A minibinder for a single-stranded DNA-binding protein from Veillonella

The binder covered a face of this Veillonella single-stranded DNA-binding protein built mainly from beta strands, with loops along the edges. Nonpolar side chains and tyrosines shared that surface with arginines and lysines. Nothing here was measured: all structures and outcomes were computed predictions.

Target sequence: MISQNEVHLAGWLVNDAVVGYTKDNREVAIFTMVTYRDNDREKKEYHRVVSLRNASEIGILKSGEGVHVWGTLHTRTYTTKNGIEKTVTEIVAHNVTMEM

Starting binder, 93 residues: GVFFVKWPEFVDNKEQKEKIKKLNEMIENGEDEDKIKALADEIVKSDKELKEAYEHYLEAVEKMKKSDDDDAMYKVLLAYGDVAQKIMEVFSQ

This is the structural model for those sequences.
């Protein structure tokens, strides 16, 4: 068996996309998006999206704009100053398209 | 530059929404860094996990200023994303 990790989400940005750079001068765009479980506006789920592809095009997206995201789940950890390890799951996108 | 990136302001909690709007206005106007940080500190006090994410973001920014890490900017962006998501989770449930 070969493992599989794929995510497809359709939803809306809740903040303006932000663009930055890695040390190798690769552009990175990030944003948070919302989806509604069962299409119920009271069941908000937030997803952080990271894209190393088309970052400048993604970087013009504003809060409230609709998007389709295809990517993979990535899990990372960081340690708080009190020594508590926090686990964060994010979506590393290989495709982001705007809803017209 | 990601030192003072605007925070998500379209949250359901009315009190925090107004504080975040003011924070974002201060950032856009280029106001004093200490004033911006003071208001940010006030906003994040309300939730332990949000405060921890914010403190991690500040730590990442300090590491980037030192240029100690090959991917310092990337780590700052990821830490910012954690803050932004937690703001929405805490203030817009």
């Amino acid at each position: 068996m070969i493992s599989q990790n794929e995510v497809h989400l359709a939803g809306w940005l809740v903040n303006d996309a932000v663009v930055g750079y890695t040390k190798d001068n690769r552009e990175v765009a990030i944003f948070t998006m919302v989806t509604y479980r069962d299409n119920d506006r009271e069941k908000k789920e937030y997803h952080r999206v990271v894209s190393l592809r088309n970052a400048s095009e993604i970087g013009i997206l504003k809060s409230g704009e609709g998007v389709h995201v295809w990517g993979t789940l990535h899990t990372r950890t960081y340690t708080t100053k009190n020594g508590i390890e926090k686990t964060v799951t994010e979506i590393v996108a290989h495709n982001v398209t705007m809803e017209m | 530059g990601v030192f003072f990136v605007k925070w998500p302001e379209f949250v359901d909690n009315k009190e925090q929404k107004e504080k975040i709007k003011k924070l974002n206005e201060m950032i856009e106007n280029g106001e004093d860094e200490d004033k911006i940080k003071a208001l940010a500190d006030e906003i994040v006090k309300s939730d332990k996990e949000l405060k921890e994410a914010y403190e991690h973001y500040l730590e990442a920014v300090e590491k980037m200023k030192k240029s100690d890490d090959d991917d310092a900017m990337y780590k700052v962006l990821l830490a910012y994303g954690d803050v932004a998501q937690k703001i929405m989770e805490v203030f817009s449930q």

In the starting model, the binder's fourth helix lay across the strands, its third helix met the target around Tyr78 and Lys86, and its loops reached the margins. Each candidate made three swaps in the binder and was compared with the running best, initially the starting design.

Candidate 1. Basically, swapping Ala53 to Arg, Asp70 to Trp and Glu89 to Leu pushed predicted binding downward. Arg53 brought positive charge close to the target's Arg48, a plausible source of repulsion. Position 70 left target Lys23 for Thr22 and Arg26, while Leu89 still rested on target Tyr46. The binder's Gln85 also lost a hydrogen bond to the backbone of target Arg48.

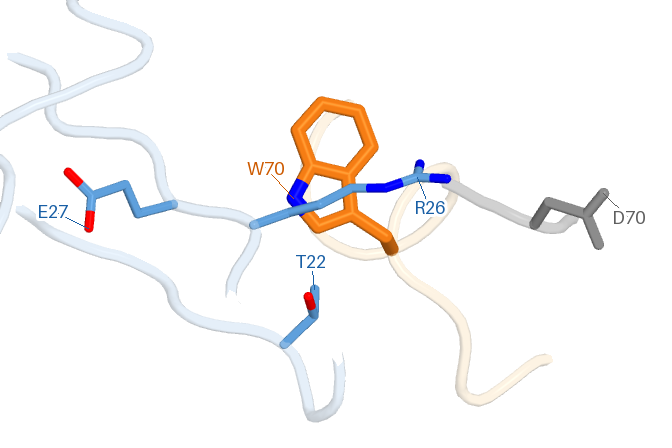
Asp70 to Trp beside target Thr22, Arg26 and Glu27, with the old binder overlaid on the new pose, the old side chain gray, the new one orange and target residues blue. Throughout, dashed lines are the polar contacts of just the one model drawn; only those that persist from model to model count as bonds in the text.

Candidate 2. Here Leu78 to His, Asp82 to Trp and Gln85 to Trp lowered predicted binding sharply. On helix 4, Leu78 had touched target Val50 and Arg76, Asp82 had formed salt bridges with target Arg48 and Arg76, and Gln85 had hydrogen-bonded to target Tyr46 and Arg48. No reliable placement emerged, but bulky rings probably suited this polar network poorly.

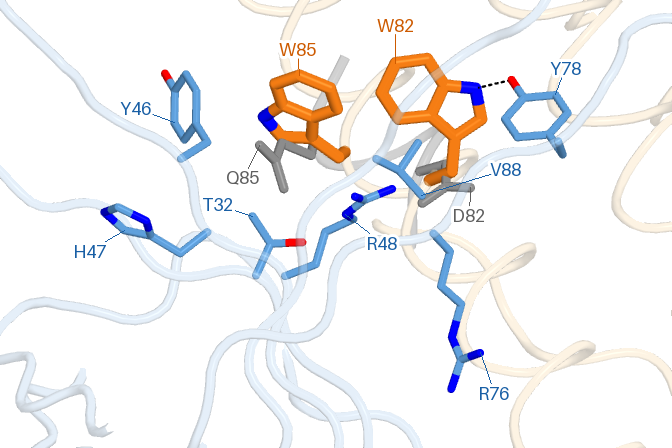
Gln85 to Trp and Asp82 to Trp, with target Thr32, Tyr46, Arg48 and Arg76.

Candidate 3. In terms of predicted binding, the combination of Tyr80 to Glu, Gln85 to Leu and Met88 to Gln was a long step backward from the running best. Tyr80 had hydrogen-bonded to target Asn15 and covered Val18 and Ile30, while Met88 had touched target Val14 and Tyr46. The new pose was uncertain. Charge beside nonpolar residues may have hurt, as may leucine's inability to make the side-chain hydrogen bonds of Gln85.

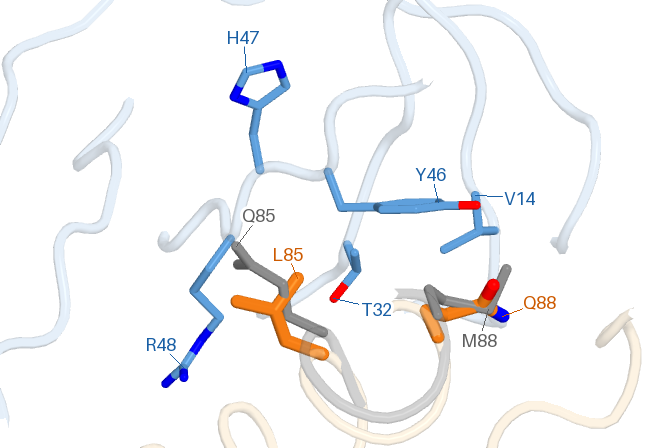
Gln85 to Leu and Met88 to Gln, with target Val14, Thr32, Tyr46 and Arg48.

Candidate 4. Carrying Asp41 to Glu, His56 to Tyr and Met73 to Gly, the binder was predicted to bind about as well as the running best. Position 41, on helix 2, stayed clear of the target, and Tyr56 replaced one ring with another against target Tyr78. Gly73 gave up the contact with target Tyr21, which suggested that it was dispensable. The starting design remained the running best.

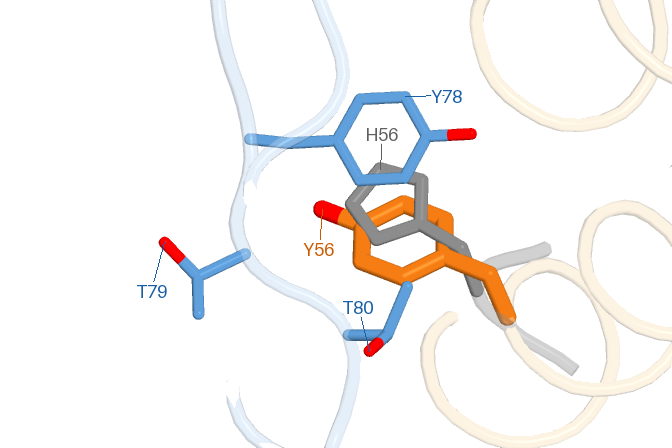
His56 to Tyr, with target Tyr78, Thr79 and Thr80.

Candidate 5. Basically, Asp71 to Glu, Leu77 to Tyr and Leu78 to Met drove predicted binding far downward. Asp71 had only grazed the target, whereas Leu77 had nestled against target Gly20, Val28 and Ile30, and Leu78 against Val50 and Arg76. The model could not place this candidate with confidence, so a poorer fit in the leucines' positions was only an inference.

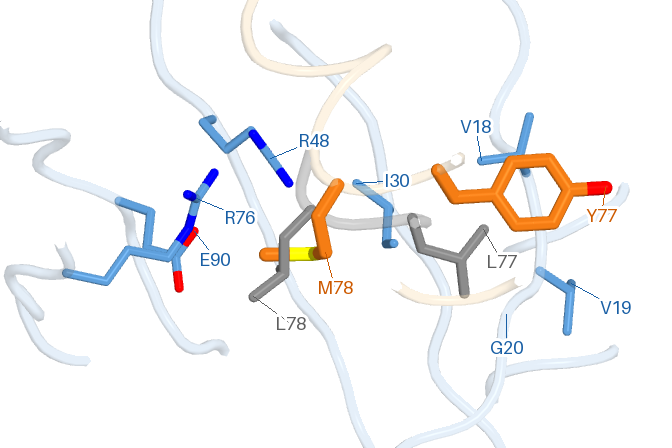
Leu77 to Tyr and Leu78 to Met, with target Gly20, Ile30, Arg48 and Arg76.

Candidate 6. Here Pro8 to Asp, Asp70 to Glu and Asp82 to Glu cut predicted binding heavily. The loop residues Pro8 and Asp70 had touched target Asn15 and Lys23, respectively. Glu82 preserved the charge that had paired with two target arginines, but its extra carbon may have spoiled the geometry. Without a dependable pose, the cause stayed open.

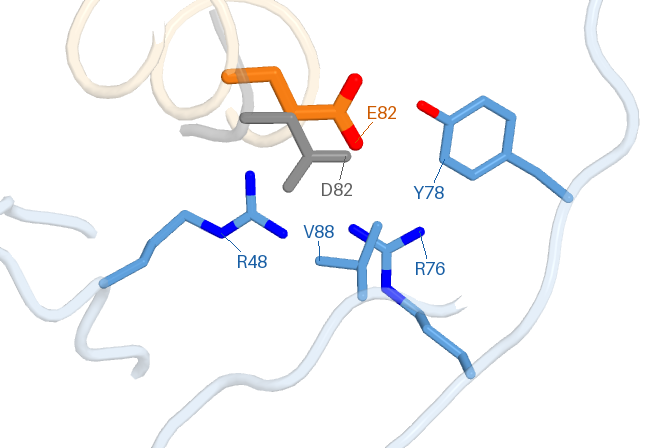
Asp82 to Glu, with target Arg48, Arg76, Tyr78 and Val88.

Candidate 7. In terms of predicted binding, Asp70 to Pro, Met73 to Phe and Ser92 to Gly together fell far behind the running best. Asp70 had met target Lys23, Met73 had met target Tyr21, and Ser92 had scarcely reached the target from the binder's tail. The variant found no convincing position, and those peripheral contacts did not explain so large a drop.

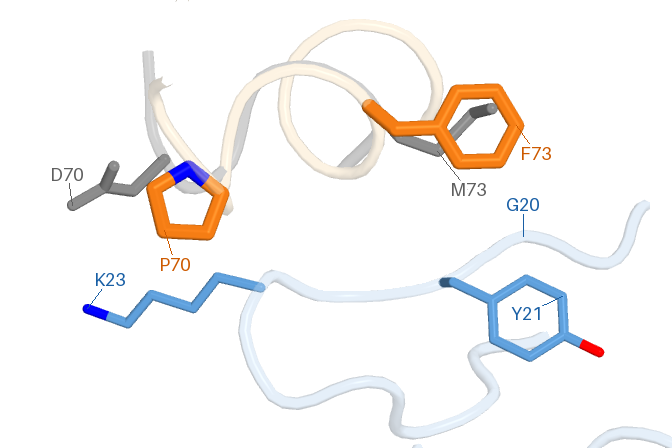
Asp70 to Pro and Met73 to Phe, with target Gly20, Tyr21 and Lys23.

Candidate 8. Carrying Leu77 to Ile, Gly81 to Arg and Gln85 to Asn, the binder was expected to bind far worse than the running best. Its placement was unresolved. Gly81 had faced target Ile30 and Thr32, probably with little room for arginine. Isoleucine also changed the shape offered to the target's nonpolar patch, and the shorter Asn85 may have fallen short of glutamine's hydrogen-bond partners.

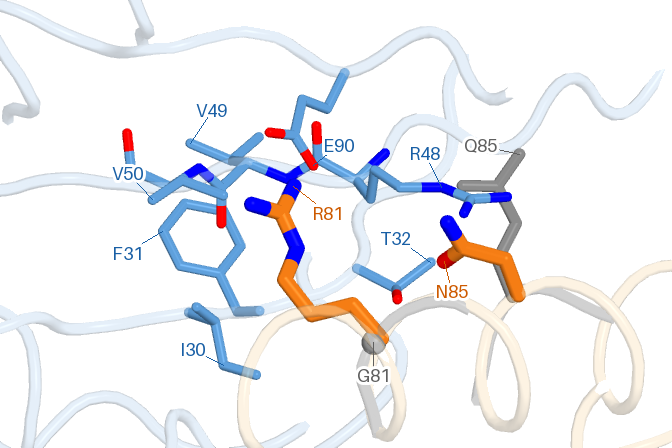
Gln85 to Asn and Gly81 to Arg, overlaid on the earlier design's pose, with target Ile30, Thr32, Arg48 and Val50.

Candidate 9. Basically, Glu52 to Asp, Met73 to Gln and Leu77 to Phe sent predicted binding steeply downward. Asp52 kept the contact with target Thr80 and the salt bridge to Lys86, while Gln73 lost target Tyr21. Phe77 spread beyond leucine's footprint onto target Val18, Val19 and Ala29. The wider contact may have reflected crowding more than a good fit.

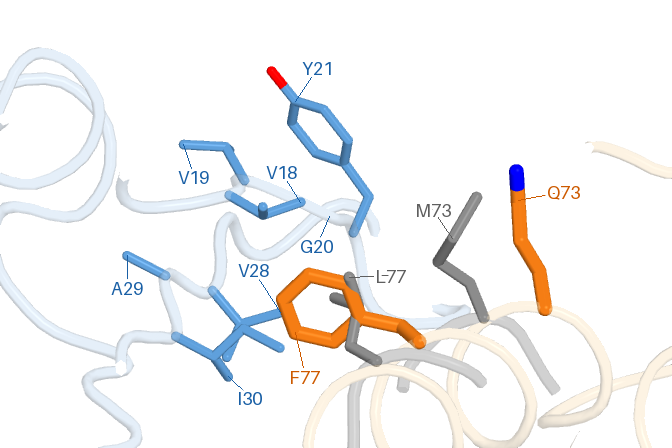
Leu77 to Phe and Met73 to Gln, with target Val18, Gly20, Tyr21, Val28 and Ile30.

Candidate 10. Here Phe10 to Ala, Glu52 to Asp and Met88 to Ala raised predicted binding. Ala10, in a loop, largely withdrew from target Ser63, and Ala88 kept target Tyr46 but released Val14. Asp52 again preserved the contacts with target Thr80 and Lys86. The contacts did not explain the gain, though smaller side chains at the rim may have let the helix settle. All three swaps were carried forward in the new running best.

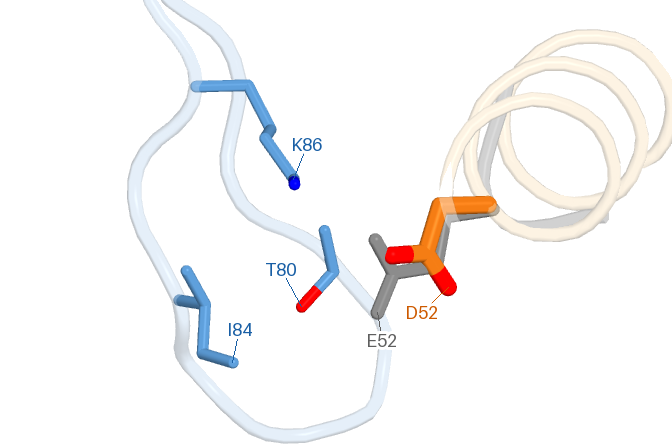
Glu52 to Asp, with target Thr80, Ile84 and Lys86.

Candidate 11. In terms of predicted binding, Glu9 to Gln, Lys48 to Glu and Asp70 to Pro together improved on the running best. Neither Gln9 nor Glu48 held a lasting target contact, and Pro70 only brushed the target near Lys23. Around it, however, the binder's Ser67 gained a backbone hydrogen bond to target Lys23, Asp68 a salt bridge to the same lysine, and Asp71 one to target Arg26. Proline may have shaped this loop favorably, although it had also appeared in candidate 7 and was never tried alone. This design became the running best.

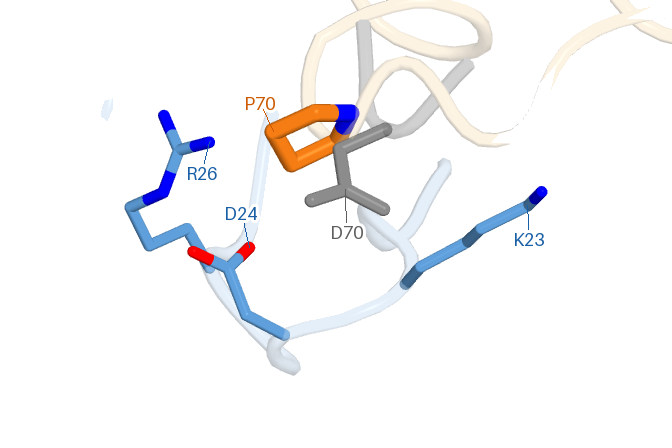
Asp70 to Pro, with target Lys23, Asp24 and Arg26.

Candidate 12. Carrying Val5 to Leu, Glu59 to Met and Asp71 to Thr, the binder was predicted to bind worse than the running best. Leu5 still touched target Val18, and Met59 lost a faint contact with target Lys81. Neutral Thr71 could not keep the salt bridge to target Arg26, and the one between binder Glu49 and target Lys86 also disappeared. Weaker charge pairing was a likely contributor.

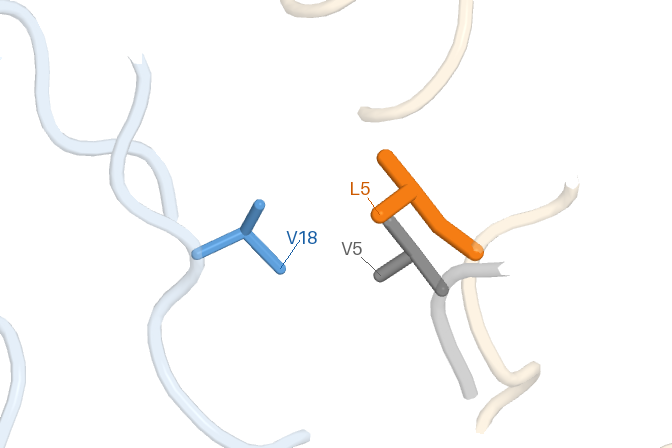
Val5 to Leu, with target Val18.

Candidate 13. Basically, Glu55 to Asn, Leu78 to Ala and Ser92 to Pro pushed predicted binding a long way down. Asn55 left target Lys81, and Pro92 remained marginal. Ala78 kept the backbone hydrogen bond to target Arg76 but no longer packed against it or Val50, probably leaving a gap. New backbone hydrogen bonds elsewhere came with the loss of salt bridges to target Lys44 and Lys86.

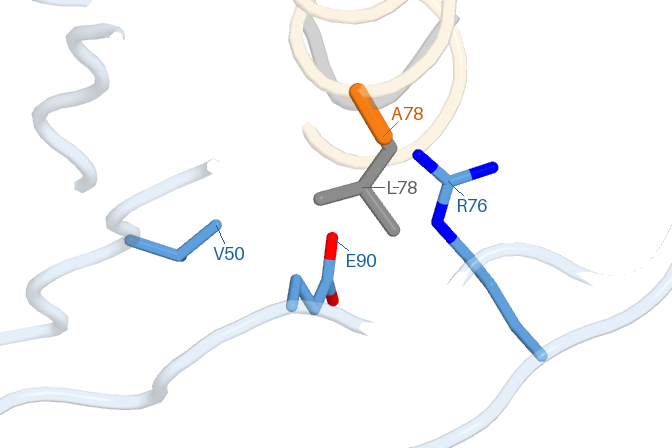
Leu78 to Ala, with target Val50, Arg76 and Glu90.

Candidate 14. Here Glu49 to Asp, Leu77 to Phe and Gln85 to Met lowered predicted binding substantially. Asp49 still paired with target Lys86, and Phe77 again spread onto target Val18 and Val19. Met85 filled much of glutamine's place but lacked its hydrogen bonds to target Tyr46 and Arg48, suggesting that bulk was no substitute for the amide. The binder's loop also lost its polar links to target Lys23 and Arg26.

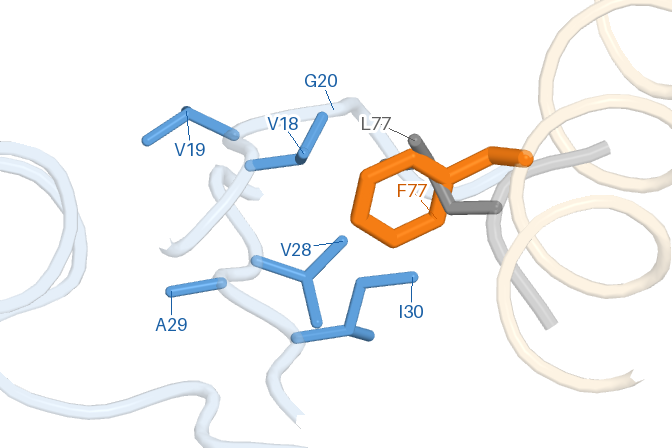
Leu77 to Phe, with target Val18, Val19, Gly20, Val28 and Ile30.

Candidate 15. In terms of predicted binding, the set of Val5 to Arg, Asp52 to Gln and His56 to Asn was a step backward from the running best. The three positions still touched target Val18, Thr80 and Tyr78, respectively, so the contacts gave no clear reason. Adding a positive charge and removing a negative one may have been unhelpful against this basic surface.

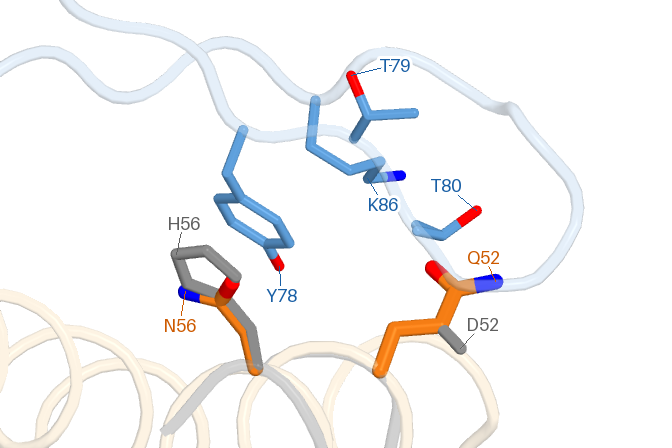
Asp52 to Gln and His56 to Asn, with target Tyr78, Thr80 and Lys86.

Candidate 16. Carrying Asp52 to Glu, Asp71 to Glu and Ala84 to Gln, the binder was expected to bind much worse than the running best. Glu52 formed a salt bridge with target Lys86, which Asp52 no longer did in the running best, and Glu71 kept the one with target Arg26. Gln84 reached further than alanine and hydrogen-bonded to target Asn15, while the binder's Tyr80 lost its own bond there, possibly through competition. Binder Asp68 also parted from target Lys23.

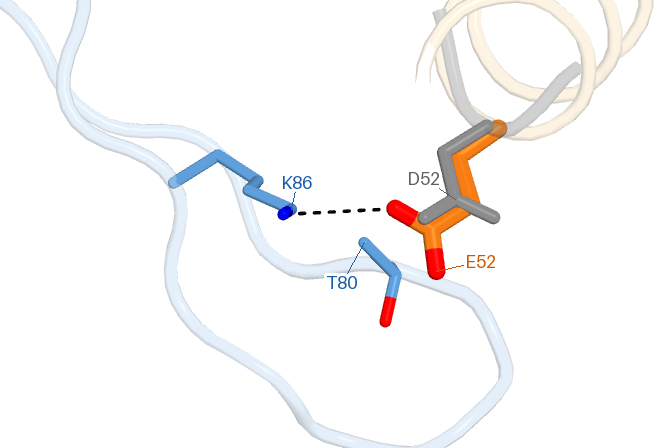
Asp52 to Glu, with target Thr80 and Lys86.

Candidate 17. Basically, Asp52 to Glu, Leu78 to Asp and Gly81 to Ala pulled predicted binding far downward. Glu52 exchanged target Thr80 for Lys86. Asp78 gained salt bridges to target Arg48 and Arg76, but abandoned Val50 and came close to the negatively charged Glu90. Ala81 added a methyl group against target Arg48. The new charge pairs apparently could not make up for lost nonpolar packing or possible crowding.

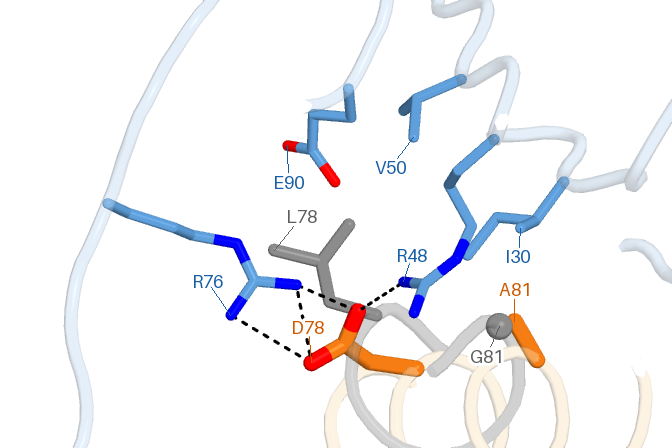
Leu78 to Asp and Gly81 to Ala, with target Arg48, Val50, Arg76 and Glu90.

Candidate 18. Here Pro8 to Thr, His56 to Tyr and Gly81 to Ala reduced predicted binding greatly. Thr8 stayed on target Asn15 and added a hydrogen bond to the backbone of Val14, while Tyr56 stayed on target Tyr78, as in candidate 4. Ala81 again met target Arg48, and neighboring binder Tyr80 lost target Asn15 and Val18. Even a methyl group at 81 may have disturbed the seating of the helix.

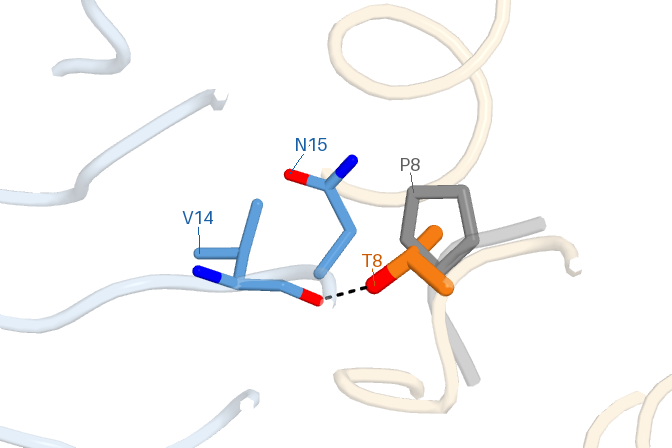
Pro8 to Thr, with target Val14 and Asn15.

Candidate 19. In terms of predicted binding, Met73 to Asn, Asp82 to Val and Ala84 to Gln together marked a large retreat from the running best. Asn73 traded packing on target Gly20 and Tyr21 for a hydrogen bond to the latter's backbone, and Gln84 again bonded to target Asn15. Val82 touched target Arg48 but could form neither of aspartate's salt bridges, a likely cost. The loop's salt bridges to target Lys23 and Arg26 vanished too.

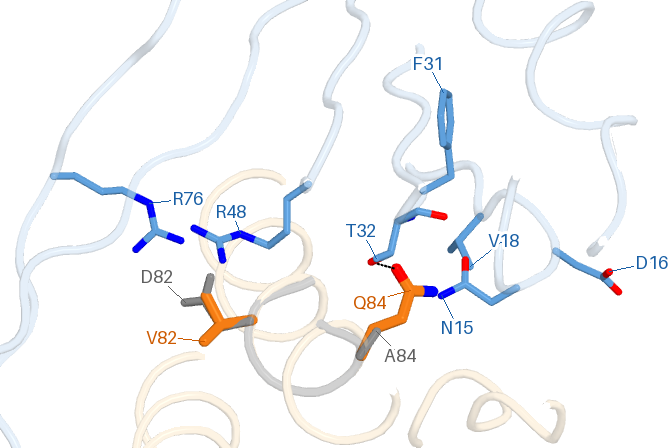
Asp82 to Val and Ala84 to Gln, with target Asn15, Thr32, Arg48 and Arg76.

The best design overall was candidate 11, predicted to bind far better than the start, with a confidently modelled interface. It combined Glu9 to Gln, Phe10 to Ala, Lys48 to Glu, Glu52 to Asp, Asp70 to Pro and Met88 to Ala.

Final binder: GVFFVKWPQAVDNKEQKEKIKKLNEMIENGEDEDKIKALADEIVKSDEELKDAYEHYLEAVEKMKKSDDPDAMYKVLLAYGDVAQKIAEVFSQ

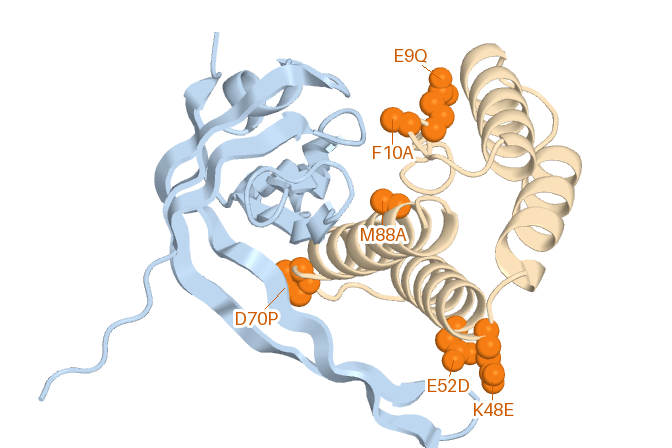
The final complex, with the target pale blue, the binder pale orange and side chains differing from the start shown as orange spheres.

Because swaps always came in threes, preferences at single positions remained inferences. The predictions favored leaving the center of the binder's helix 4 intact: leucine at 77 against target Gly20, Val28 and Ile30, leucine at 78 against target Val50 and Arg76, and tyrosine at 80 beside target Asn15 and Val18. They favored a short acid at 82 between the target's Arg48 and Arg76, and glutamine at 85 for hydrogen bonds to target Tyr46 and Arg48. Positions 81 and 84 did best kept small, as glycine and alanine. Every candidate that altered any of these positions fared far worse.

At the rim, the predictions favored acidic binder residues at 12, 49, 68 and 71, facing target Lys44, Lys86, Lys23 and Arg26, in a design with proline at 70 and alanines at 10 and 88. They argued against rings at 77, larger side chains at 81 or 84, added positive charge near the target's arginines, and trading central packing for extra polar contacts.